# Minibinder variants against a Puccinia DUF4219 domain-containing protein

Target, a DUF4219 domain-containing protein from Puccinia: MINPGIINHTIPSKRGKNSRALEVSGMPKINEEEFNESLVQIPLLTEENYPEWVLRMKIYLRHCELLGICTTPPPHSPDADYKKKMYEAVNIITGRLSSSSFMEVIDTENEVNPYLMWQKINSHFGMKSAAIKAKVWLEFTRLPFDGDLKSFTNACRQSLREVHSVDPQIPLDVLVCCILGKIPKRYHHIVDPLIHDQWIMTSPYNTLARIEQFDPRQDPKSV

Starting minibinder: MEERYKIKMYYNRRLMELDVKIESGEHTEEDKKEVKELIREIEEKFPDSSIKEFKKELLELIK

Structure prediction before any mutation:
Amino acid sequence: MINPGIINHTIPSKRGKNSRALEVSGMPKINEEEFNESLVQIPLLTEENYPEWVLRMKIYLRHCELLGICTTPPPHSPDADYKKKMYEAVNIITGRLSSSSFMEVIDTENEVNPYLMWQKINSHFGMKSAAIKAKVWLEFTRLPFDGDLKSFTNACRQSLREVHSVDPQIPLDVLVCCILGKIPKRYHHIVDPLIHDQWIMTSPYNTLARIEQFDPRQDPKSV
Amino acid sequence: MEERYKIKMYYNRRLMELDVKIESGEHTEEDKKEVKELIREIEEKFPDSSIKEFKKELLELIK
């Protein structure tokens, strides 16, 4: 037997006015499914993922109309409405910290202050992220071609995973150019056609796969 | 341990809820009692987080 009361009780939230309820809650104009998916897609903060974390967190906080709370010093004596927004921002931010990152950045000065908390996170992980990004990028750019196409492509794949984790916004064609630039003259017959292929130039992994297919050891003469 | 971190977050979240309630004038004497108990429990379980402007301000509000 269906329970008609459940259907009728859905109506009591009938401010009819999902838009008004969203306005009262201070939530941006997104539905509950988009809201939950956006928050879940923010990874737990680590040193390695800070660039992705901060980008996604900014987008989420902006949609919630809370980013300004995090970037502006609070008034001297904030009222209850302002405090509600401050504490909502704190709960969102701390909800996406790993236990280690929480212990590194949350302290007695910032634990209920989203402005100070946001500053501490960004300064702490921004400095570490810049150094880690530089180290990972230098390892990739200095990665040599060692004379074997397969071992070269495998080393590139491993290094690219680290590059993407520390810098998810690097243009993919720049990465492809870096890979192709490492290949010596004796393989330029492989490289030169690839720069004209859009499928290749938009994906470093497709580039590596194509290079792998041209293994000199598979040439009948070389056996 | 992850459990200790979660316990600290629970206390902070509850204190923030009570602060909003007290600031809006919607609190009861039981809410004031809960604030004092939570602060005492935090200071007992997390002694390195004992002195805070937030807790000091909150205790002043409920005098």
């Amino acid at each position: 037997m269906i329970n008609p009361g459940i259907i009728n009780h859905t109506i009591p939230s009938k401010r009819g006015k999902n838009s008004r309820a969203l306005e009262v809650s201070g939530m941006p104009k997104i539905n509950e499914e988009e809201f939950n998916e956006s928050l879940v897609q923010i990874p737990l903060l680590t040193e390695e993922n800070y660039p992705e974390w901060v980008l996604r967190m900014k987008i989420y906080l902006r949609h919630c109309e809370l980013l300004g709370i995090c970037t502006t010093p609070p008034p001297h004596s904030p009222d209850a409405d302002y405090k509600k927004k401050m504490y909502e921002a704190v709960n969102i931010i701390t909800g996406r910290l790993s236990s280690s990152s929480f212990m590194e950045v949350i302290d007695t000065e910032n634990e209920v202050n989203p402005y100070l908390m946001w500053q501490k996170i960004n300064s702490h992980f921004g400095m570490k992220s810049a150094a880690i990004k530089a180290k990972v990028w230098l390892e990739f750019t200095r990665l040599p071609f060692d004379g074997d196409l397969k071992s070269f492509t495998n080393a590139c794949r491993q290094s690219l995973r680290e590059v993407h984790s520390v810098d998810p916004q690097i243009p993919l064609d720049v990465l492809v150019c870096c890979i192709l630039g490492k290949i010596p003259k004796r393989y330029h017959h492989i490289v030169d056609p690839l720069i004209h292929d859009q499928w290749i130039m938009t994906s470093p992994y497709n580039t590596l796969a194509r290079i792998e297919q041209f293994d000199p050891r598979q040439d009948p003469k070389s056996v | 341990m992850e459990e200790r971190y979660k316990i600290k977050m629970y206390y902070n979240r509850r204190l923030m809820e009570l602060d909003v309630k007290i600031e809006s004038g919607e609190h009861t004497e039981e809410d004031k009692k809960e604030v004092k108990e939570l602060i005492r429990e935090i200071e007992e379980k997390f002694p390195d987080s004992s002195i805070k402007e937030f807790k000091k301000e909150l205790l002043e509000l409920i005098k």

All structures here are computer models, and all binding effects are predicted from them rather than measured.

## 1. p.Asp19Glu

Binder Asp19, in helix 1, rests against target Lys83 and Tyr87, with a salt bridge to the lysine and a hydrogen bond to the tyrosine. The p.Asp19Glu variant's predicted affinity probably sinks far below that of the parent, meaning the best design so far. No reliable binding mode emerges. Glutamate keeps the charge, so its extra length may be what spoils the paired interactions.

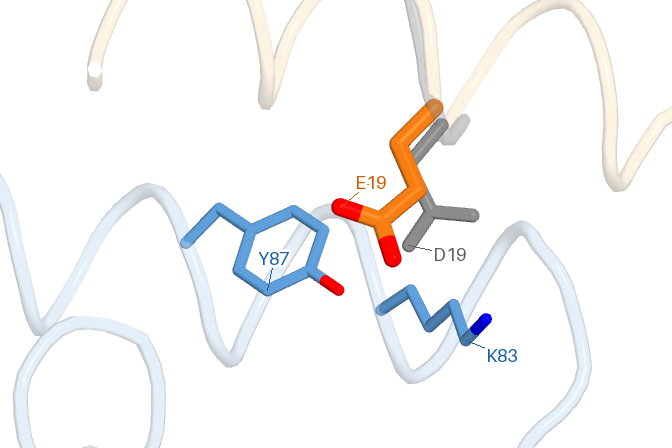
p.Asp19Glu overlaid on the parent's pose, with the old side chain gray, the new one orange, and target Lys83 and Tyr87 blue. Dashes in these pictures mark polar contacts in a single prediction; the text goes by what most predictions agree on, which may be fewer bonds.

## 2. p.Asp48Thr

Asp48, in a binder loop, only grazes target Thr108. Taken alone, p.Asp48Thr may well bind as tightly as the parent in the model, and it is not kept. The binder shifts and threonine finds no lasting contact, suggesting that the carboxylate contributes little.

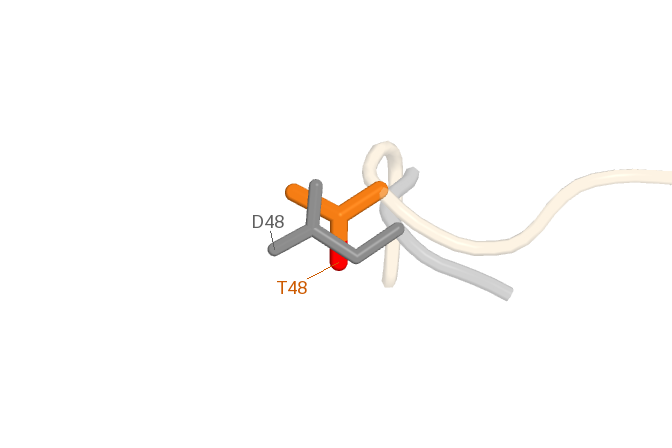
p.Asp48Thr, with the parent overlaid on the new pose and no target residue near enough to show.

## 3. p.Ser49Gln

Ser49, in the same loop, also brushes target Thr108. The p.Ser49Gln change seems to help predicted binding greatly, and this variant becomes the parent. The binder shifts, yet glutamine still only skims Thr108, so the contacts don't explain the gain.

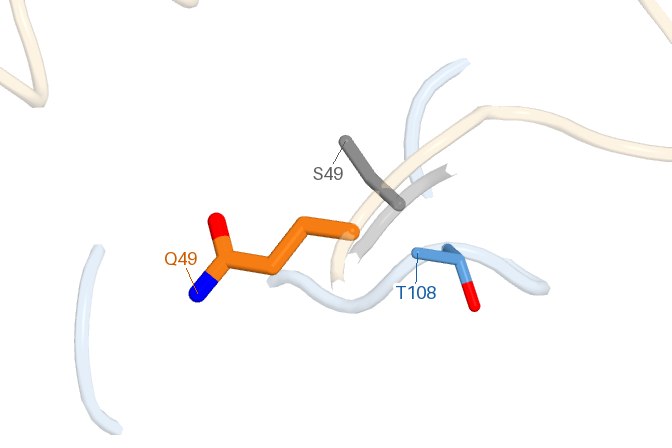
p.Ser49Gln beside target Thr108, with the parent overlaid on the new pose.

## 4. p.Tyr5Arg/p.Tyr10Phe

In binder helix 1, Tyr5 lies against target Ser99 and Phe102, while Tyr10 has no consistent target partner. The p.Tyr5Arg/p.Tyr10Phe variant's computed affinity probably falls far below the parent's. The model cannot place it with confidence. Losing the aromatic ring beside Phe102 is a plausible cause, but this trial cannot separate the two changes.

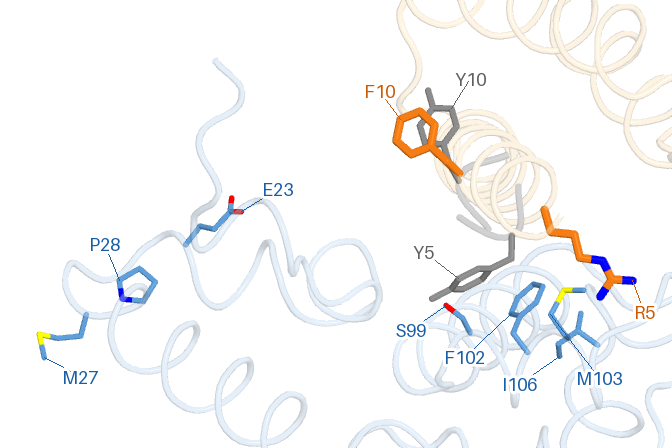
p.Tyr5Arg/p.Tyr10Phe, with target residues including Ser99, Phe102, Met103 and Ile106.

## 5. p.Tyr5Thr

Here only binder Tyr5, the partner of target Ser99 and Phe102, changes. On its own, p.Tyr5Thr may well bind far less tightly than the parent, by prediction. In a shifted pose, threonine still meets Phe102 but loses Ser99. A small branched side chain likely cannot cover the surface that the ring does.

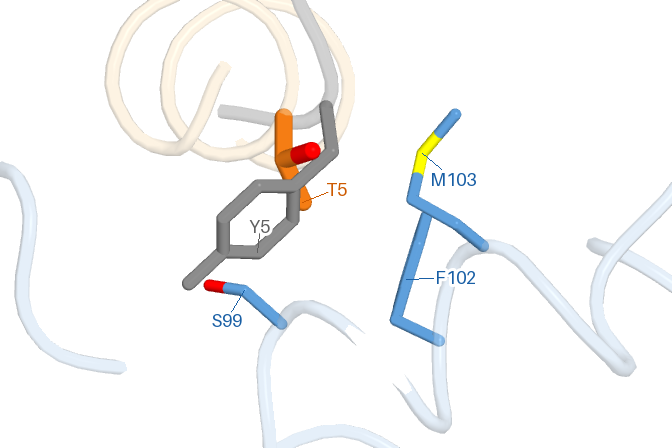
p.Tyr5Thr with target Ser99, Phe102 and Med103.

## 6. p.Glu17Asn

Glu17, in binder helix 1, makes no persistent contact with the target. The p.Glu17Asn change seems to hurt modelled binding badly. No dependable pose results, which direct contacts don't account for. Asparagine's poor fit in helices, or the lost charge, could be responsible.

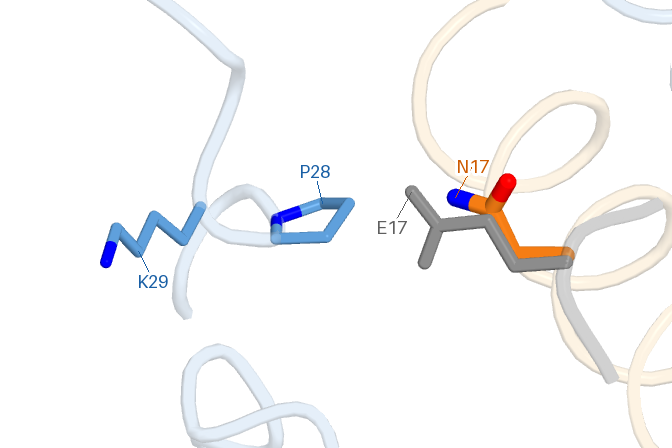
p.Glu17Asn overlaid on the parent's pose, with target Pro28 and Lys29.

## 7. p.Met16Gly

Binder Met16, in helix 1, nestles against target Tyr87, Val90 and Val112. With p.Met16Gly, predicted affinity probably drops far below the parent's. The binder's placement becomes uncertain. Glycine presumably leaves this hydrophobic patch uncovered and loosens the helix too.

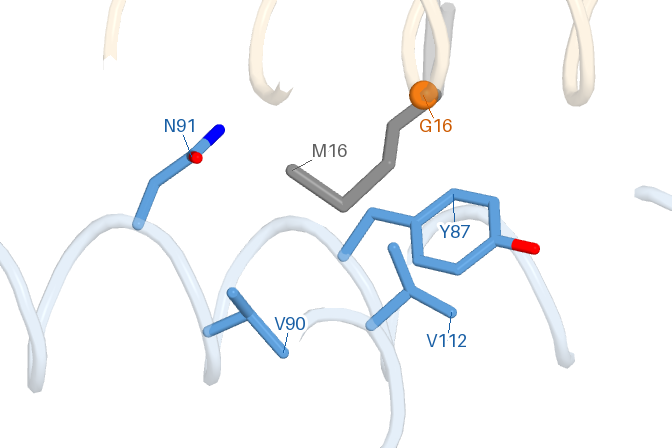
p.Met16Gly overlaid on the parent's pose, with target Tyr87, Val90, Asn91 and Val112.

## 8. p.Ser50Tyr

Binder loop residue Ser50 has a glancing contact with target Thr108. By itself, p.Ser50Tyr may well bind less tightly than the parent in the model. Tyrosine reaches target Thr108 and Glu111 only faintly, so it may burden the loop with bulk while burying little surface.

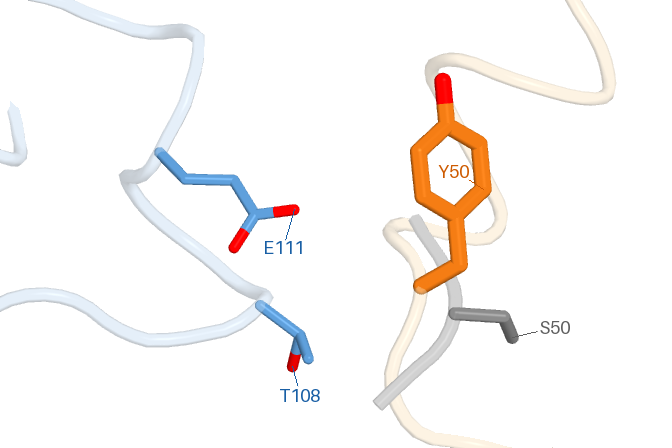
p.Ser50Tyr with target Thr108 and Glu111.

## 9. p.Ile51Pro

Ile51, next along the binder loop, leans on target Glu111. The p.Ile51Pro change seems to help predicted binding and is carried forward alongside Gln49. Proline keeps the Glu111 contact, and binder Glu2 now settles against target Ser99. Proline's restricted backbone may steady the loop in a useful shape.

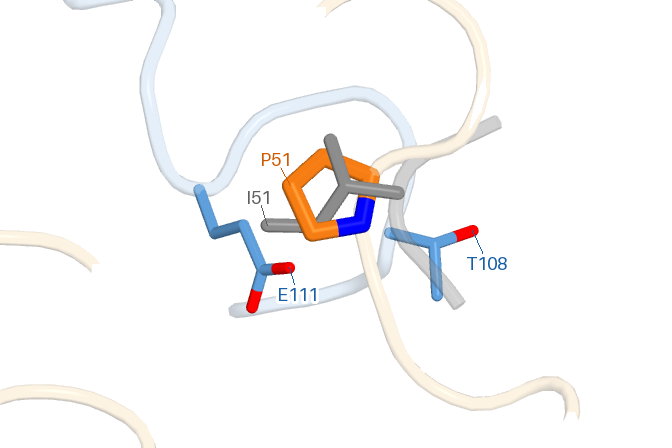
p.Ile51Pro with target Thr108 and Glu111.

## 10. p.Glu2Arg

Glu2, in the loop at the binder's N-terminus, sits against target Ser99. The p.Glu2Arg variant's expected affinity probably stays level with the parent's, and the parent stands. Arginine holds no regular target contact, which suggests that this link to Ser99 is dispensable.

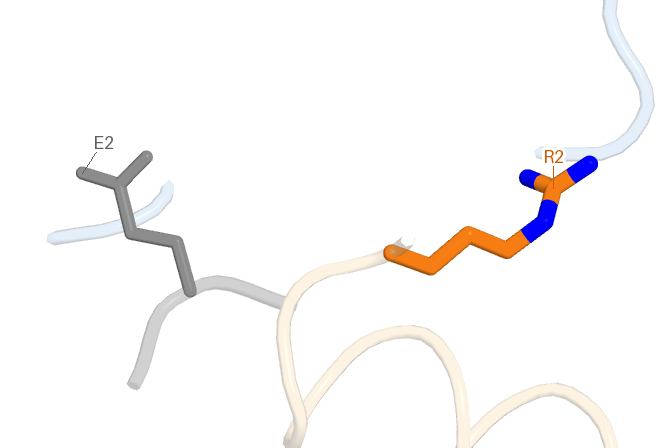
p.Glu2Arg, with the parent overlaid on the new pose and no target residue within drawing range.

## 11. p.Glu2Lys

Binder Glu2, against target Ser99, is now exchanged for lysine. Taken alone, p.Glu2Lys may well match the parent in predicted binding, and it is not adopted. Lysine just brushes Ser99. The sign of the charge appears unimportant here.

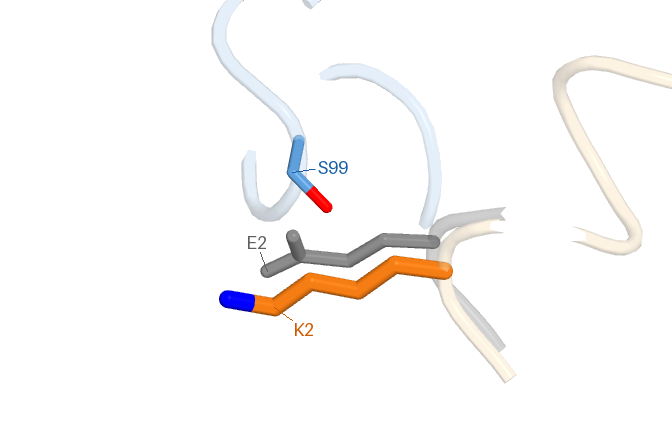
p.Glu2Lys with target Ser99.

## 12. p.Glu2Asp

This trial shortens binder Glu2, the neighbour of target Ser99, while keeping its charge. The p.Glu2Asp change seems not to matter for computed binding, so Glu2 stays. Aspartate hydrogen-bonds to Ser99, but near a chain end such a bond may be worth little more than one to water.

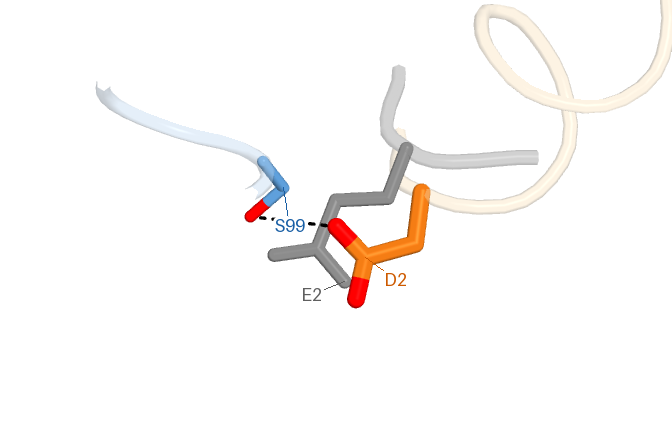
p.Glu2Asp with target Ser99.

## 13. p.Val20Asp

Val20, in binder helix 1, fits against target Lys83, Lys84 and Tyr87. The p.Val20Asp variant's modelled affinity probably sinks far below the parent's. No convincing pose is found. Despite the lysines' charge, this spot likely presents their hydrocarbon stems and the tyrosine ring, a poor setting for a carboxylate.

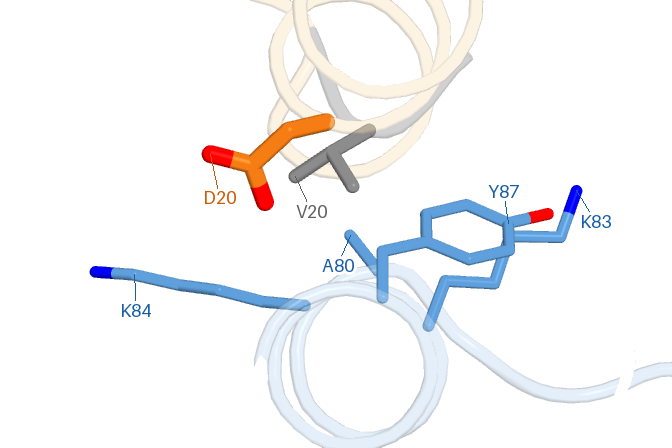
p.Val20Asp overlaid on the parent's pose, with target Ala80, Lys83, Lys84 and Tyr87.

## 14. p.Ser24Val

Ser24, late in binder helix 1, lightly touches target Ala80. On its own, p.Ser24Val may well bind more weakly than the parent, by prediction. Valine still only grazes Ala80, while binder Glu2 loses target Ser99 and binder Glu23 loses target Asp79. A β-branched residue may disturb this end of the helix.

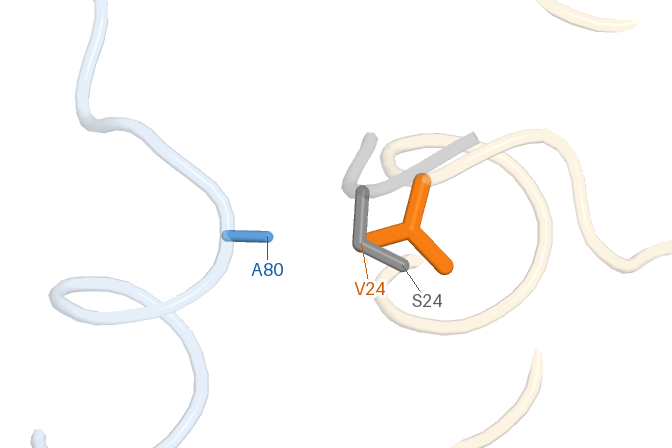
p.Ser24Val with target Ala80.

## 15. p.Asn12Ile/p.Ile22Leu

In binder helix 1, Asn12 rests on target Val112, and Ile22 has no stable target contact. The p.Asn12Ile/p.Ile22Leu pair seems to help predicted binding, and both changes enter the parent. Ile12 lies against target Glu111, while Leu22 still lacks a partner. Binder Met9 loses target Thr94, and binder Pro51 loses Glu111. More nonpolar surface at position 12 or a better helix former at 22 could contribute, but neither is tested alone.

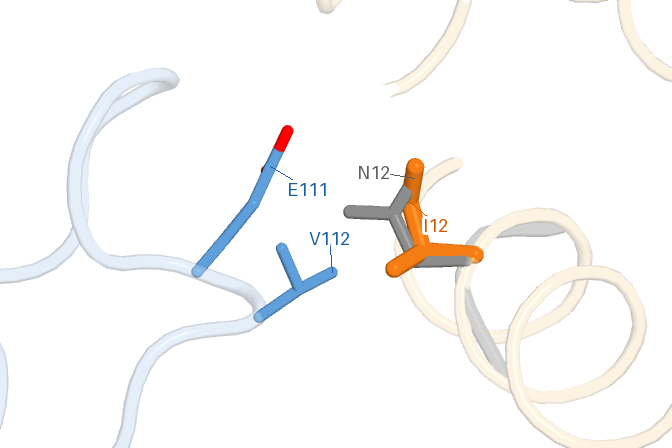
The p.Asn12Ile change with target Glu111 and Val112, the parent overlaid on the new pose.

## 16. p.Met9Phe

Binder Met9, in helix 1, presses against target Phe102. With p.Met9Phe, computed affinity probably falls far below the parent's. The binder takes a different pose, with Phe9 against target Cys177, Leu180, Gly181, Val191 and Ile195. The rigid ring may not fit where flexible methionine does.

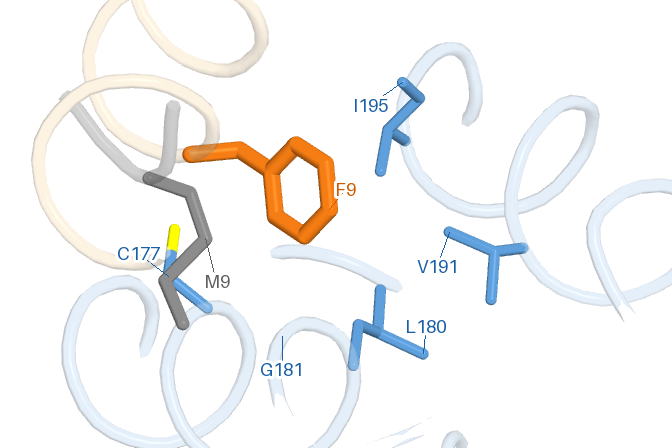
p.Met9Phe with target Cys177, Leu180, Gly181, Val191 and Ile195, the parent overlaid on the new pose.

## 17. p.Glu26Phe

Glu26, in the binder loop after helix 1, skims target Ala21. Taken alone, p.Glu26Phe may well bind less tightly than the parent in the model. Phenylalanine finds no lasting partner, so it perhaps leaves a hydrophobic ring exposed to solvent.

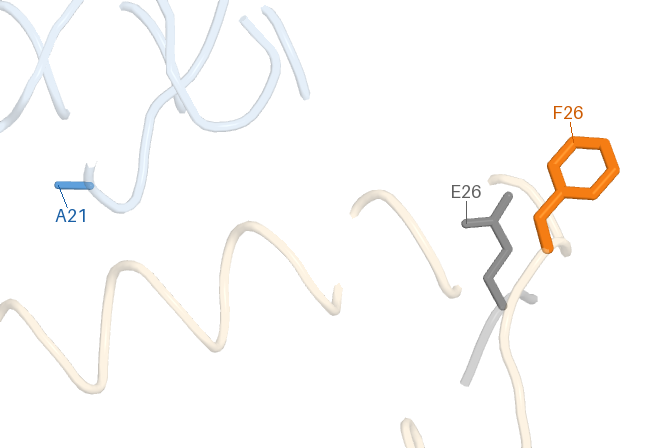
p.Glu26Phe with target Ala21.

## The best design and what this target wants

The best design comes from trial 15 and carries p.Asn12Ile/p.Ile22Leu/p.Ser49Gln/p.Ile51Pro. Its interface is modelled with confidence, and its predicted binding is far better than the starting design's.

Final sequence: MEERYKIKMYYIRRLMELDVKLESGEHTEEDKKEVKELIREIEEKFPDQSPKEFKKELLELIK

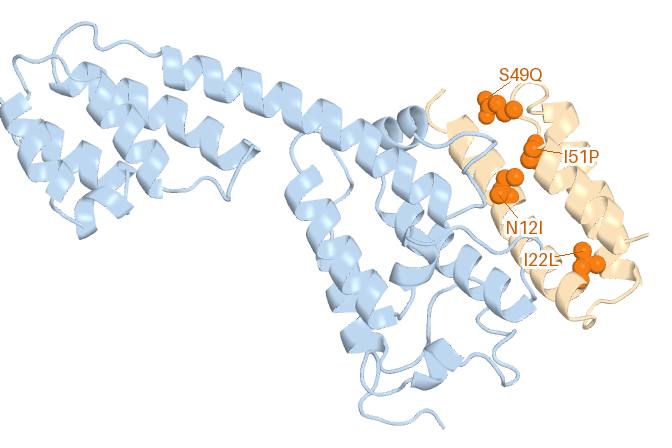
The final complex, with the target pale blue, the binder pale orange, and side chains that differ from the start as orange spheres.

The predictions favor an interface carried by binder helix 1. At one end, they prefer aromatic Tyr5 against target Ser99, Phe102 and Met103, with flexible Met9 also on Phe102. Further along, they prefer nonpolar Met16 and Val20 around target Tyr87, and the short carboxylate of Asp19 linking target Lys83 and Tyr87.

Other modelled contacts are never varied. Binder Lys8 and Glu23 form salt bridges with target Glu111 and Lys83 respectively, binder Arg13 hydrogen-bonds to target Asn91 and Thr94, and Phe54 in binder helix 3 meets target Val112.

The predictions also favor Gln49 and Pro51 in the binder loop, despite little direct contact, and Ile12 with Leu22 as a pair. Binder position 2 tolerates either charge, and 48 accepts threonine. They argue against shrinking binder residues 5 or 16, lengthening Asp19, or placing a ring at 9, an acid at 20, asparagine at 17 or valine at 24. Aromatic side chains at loop positions 26 and 50 are likewise disfavored.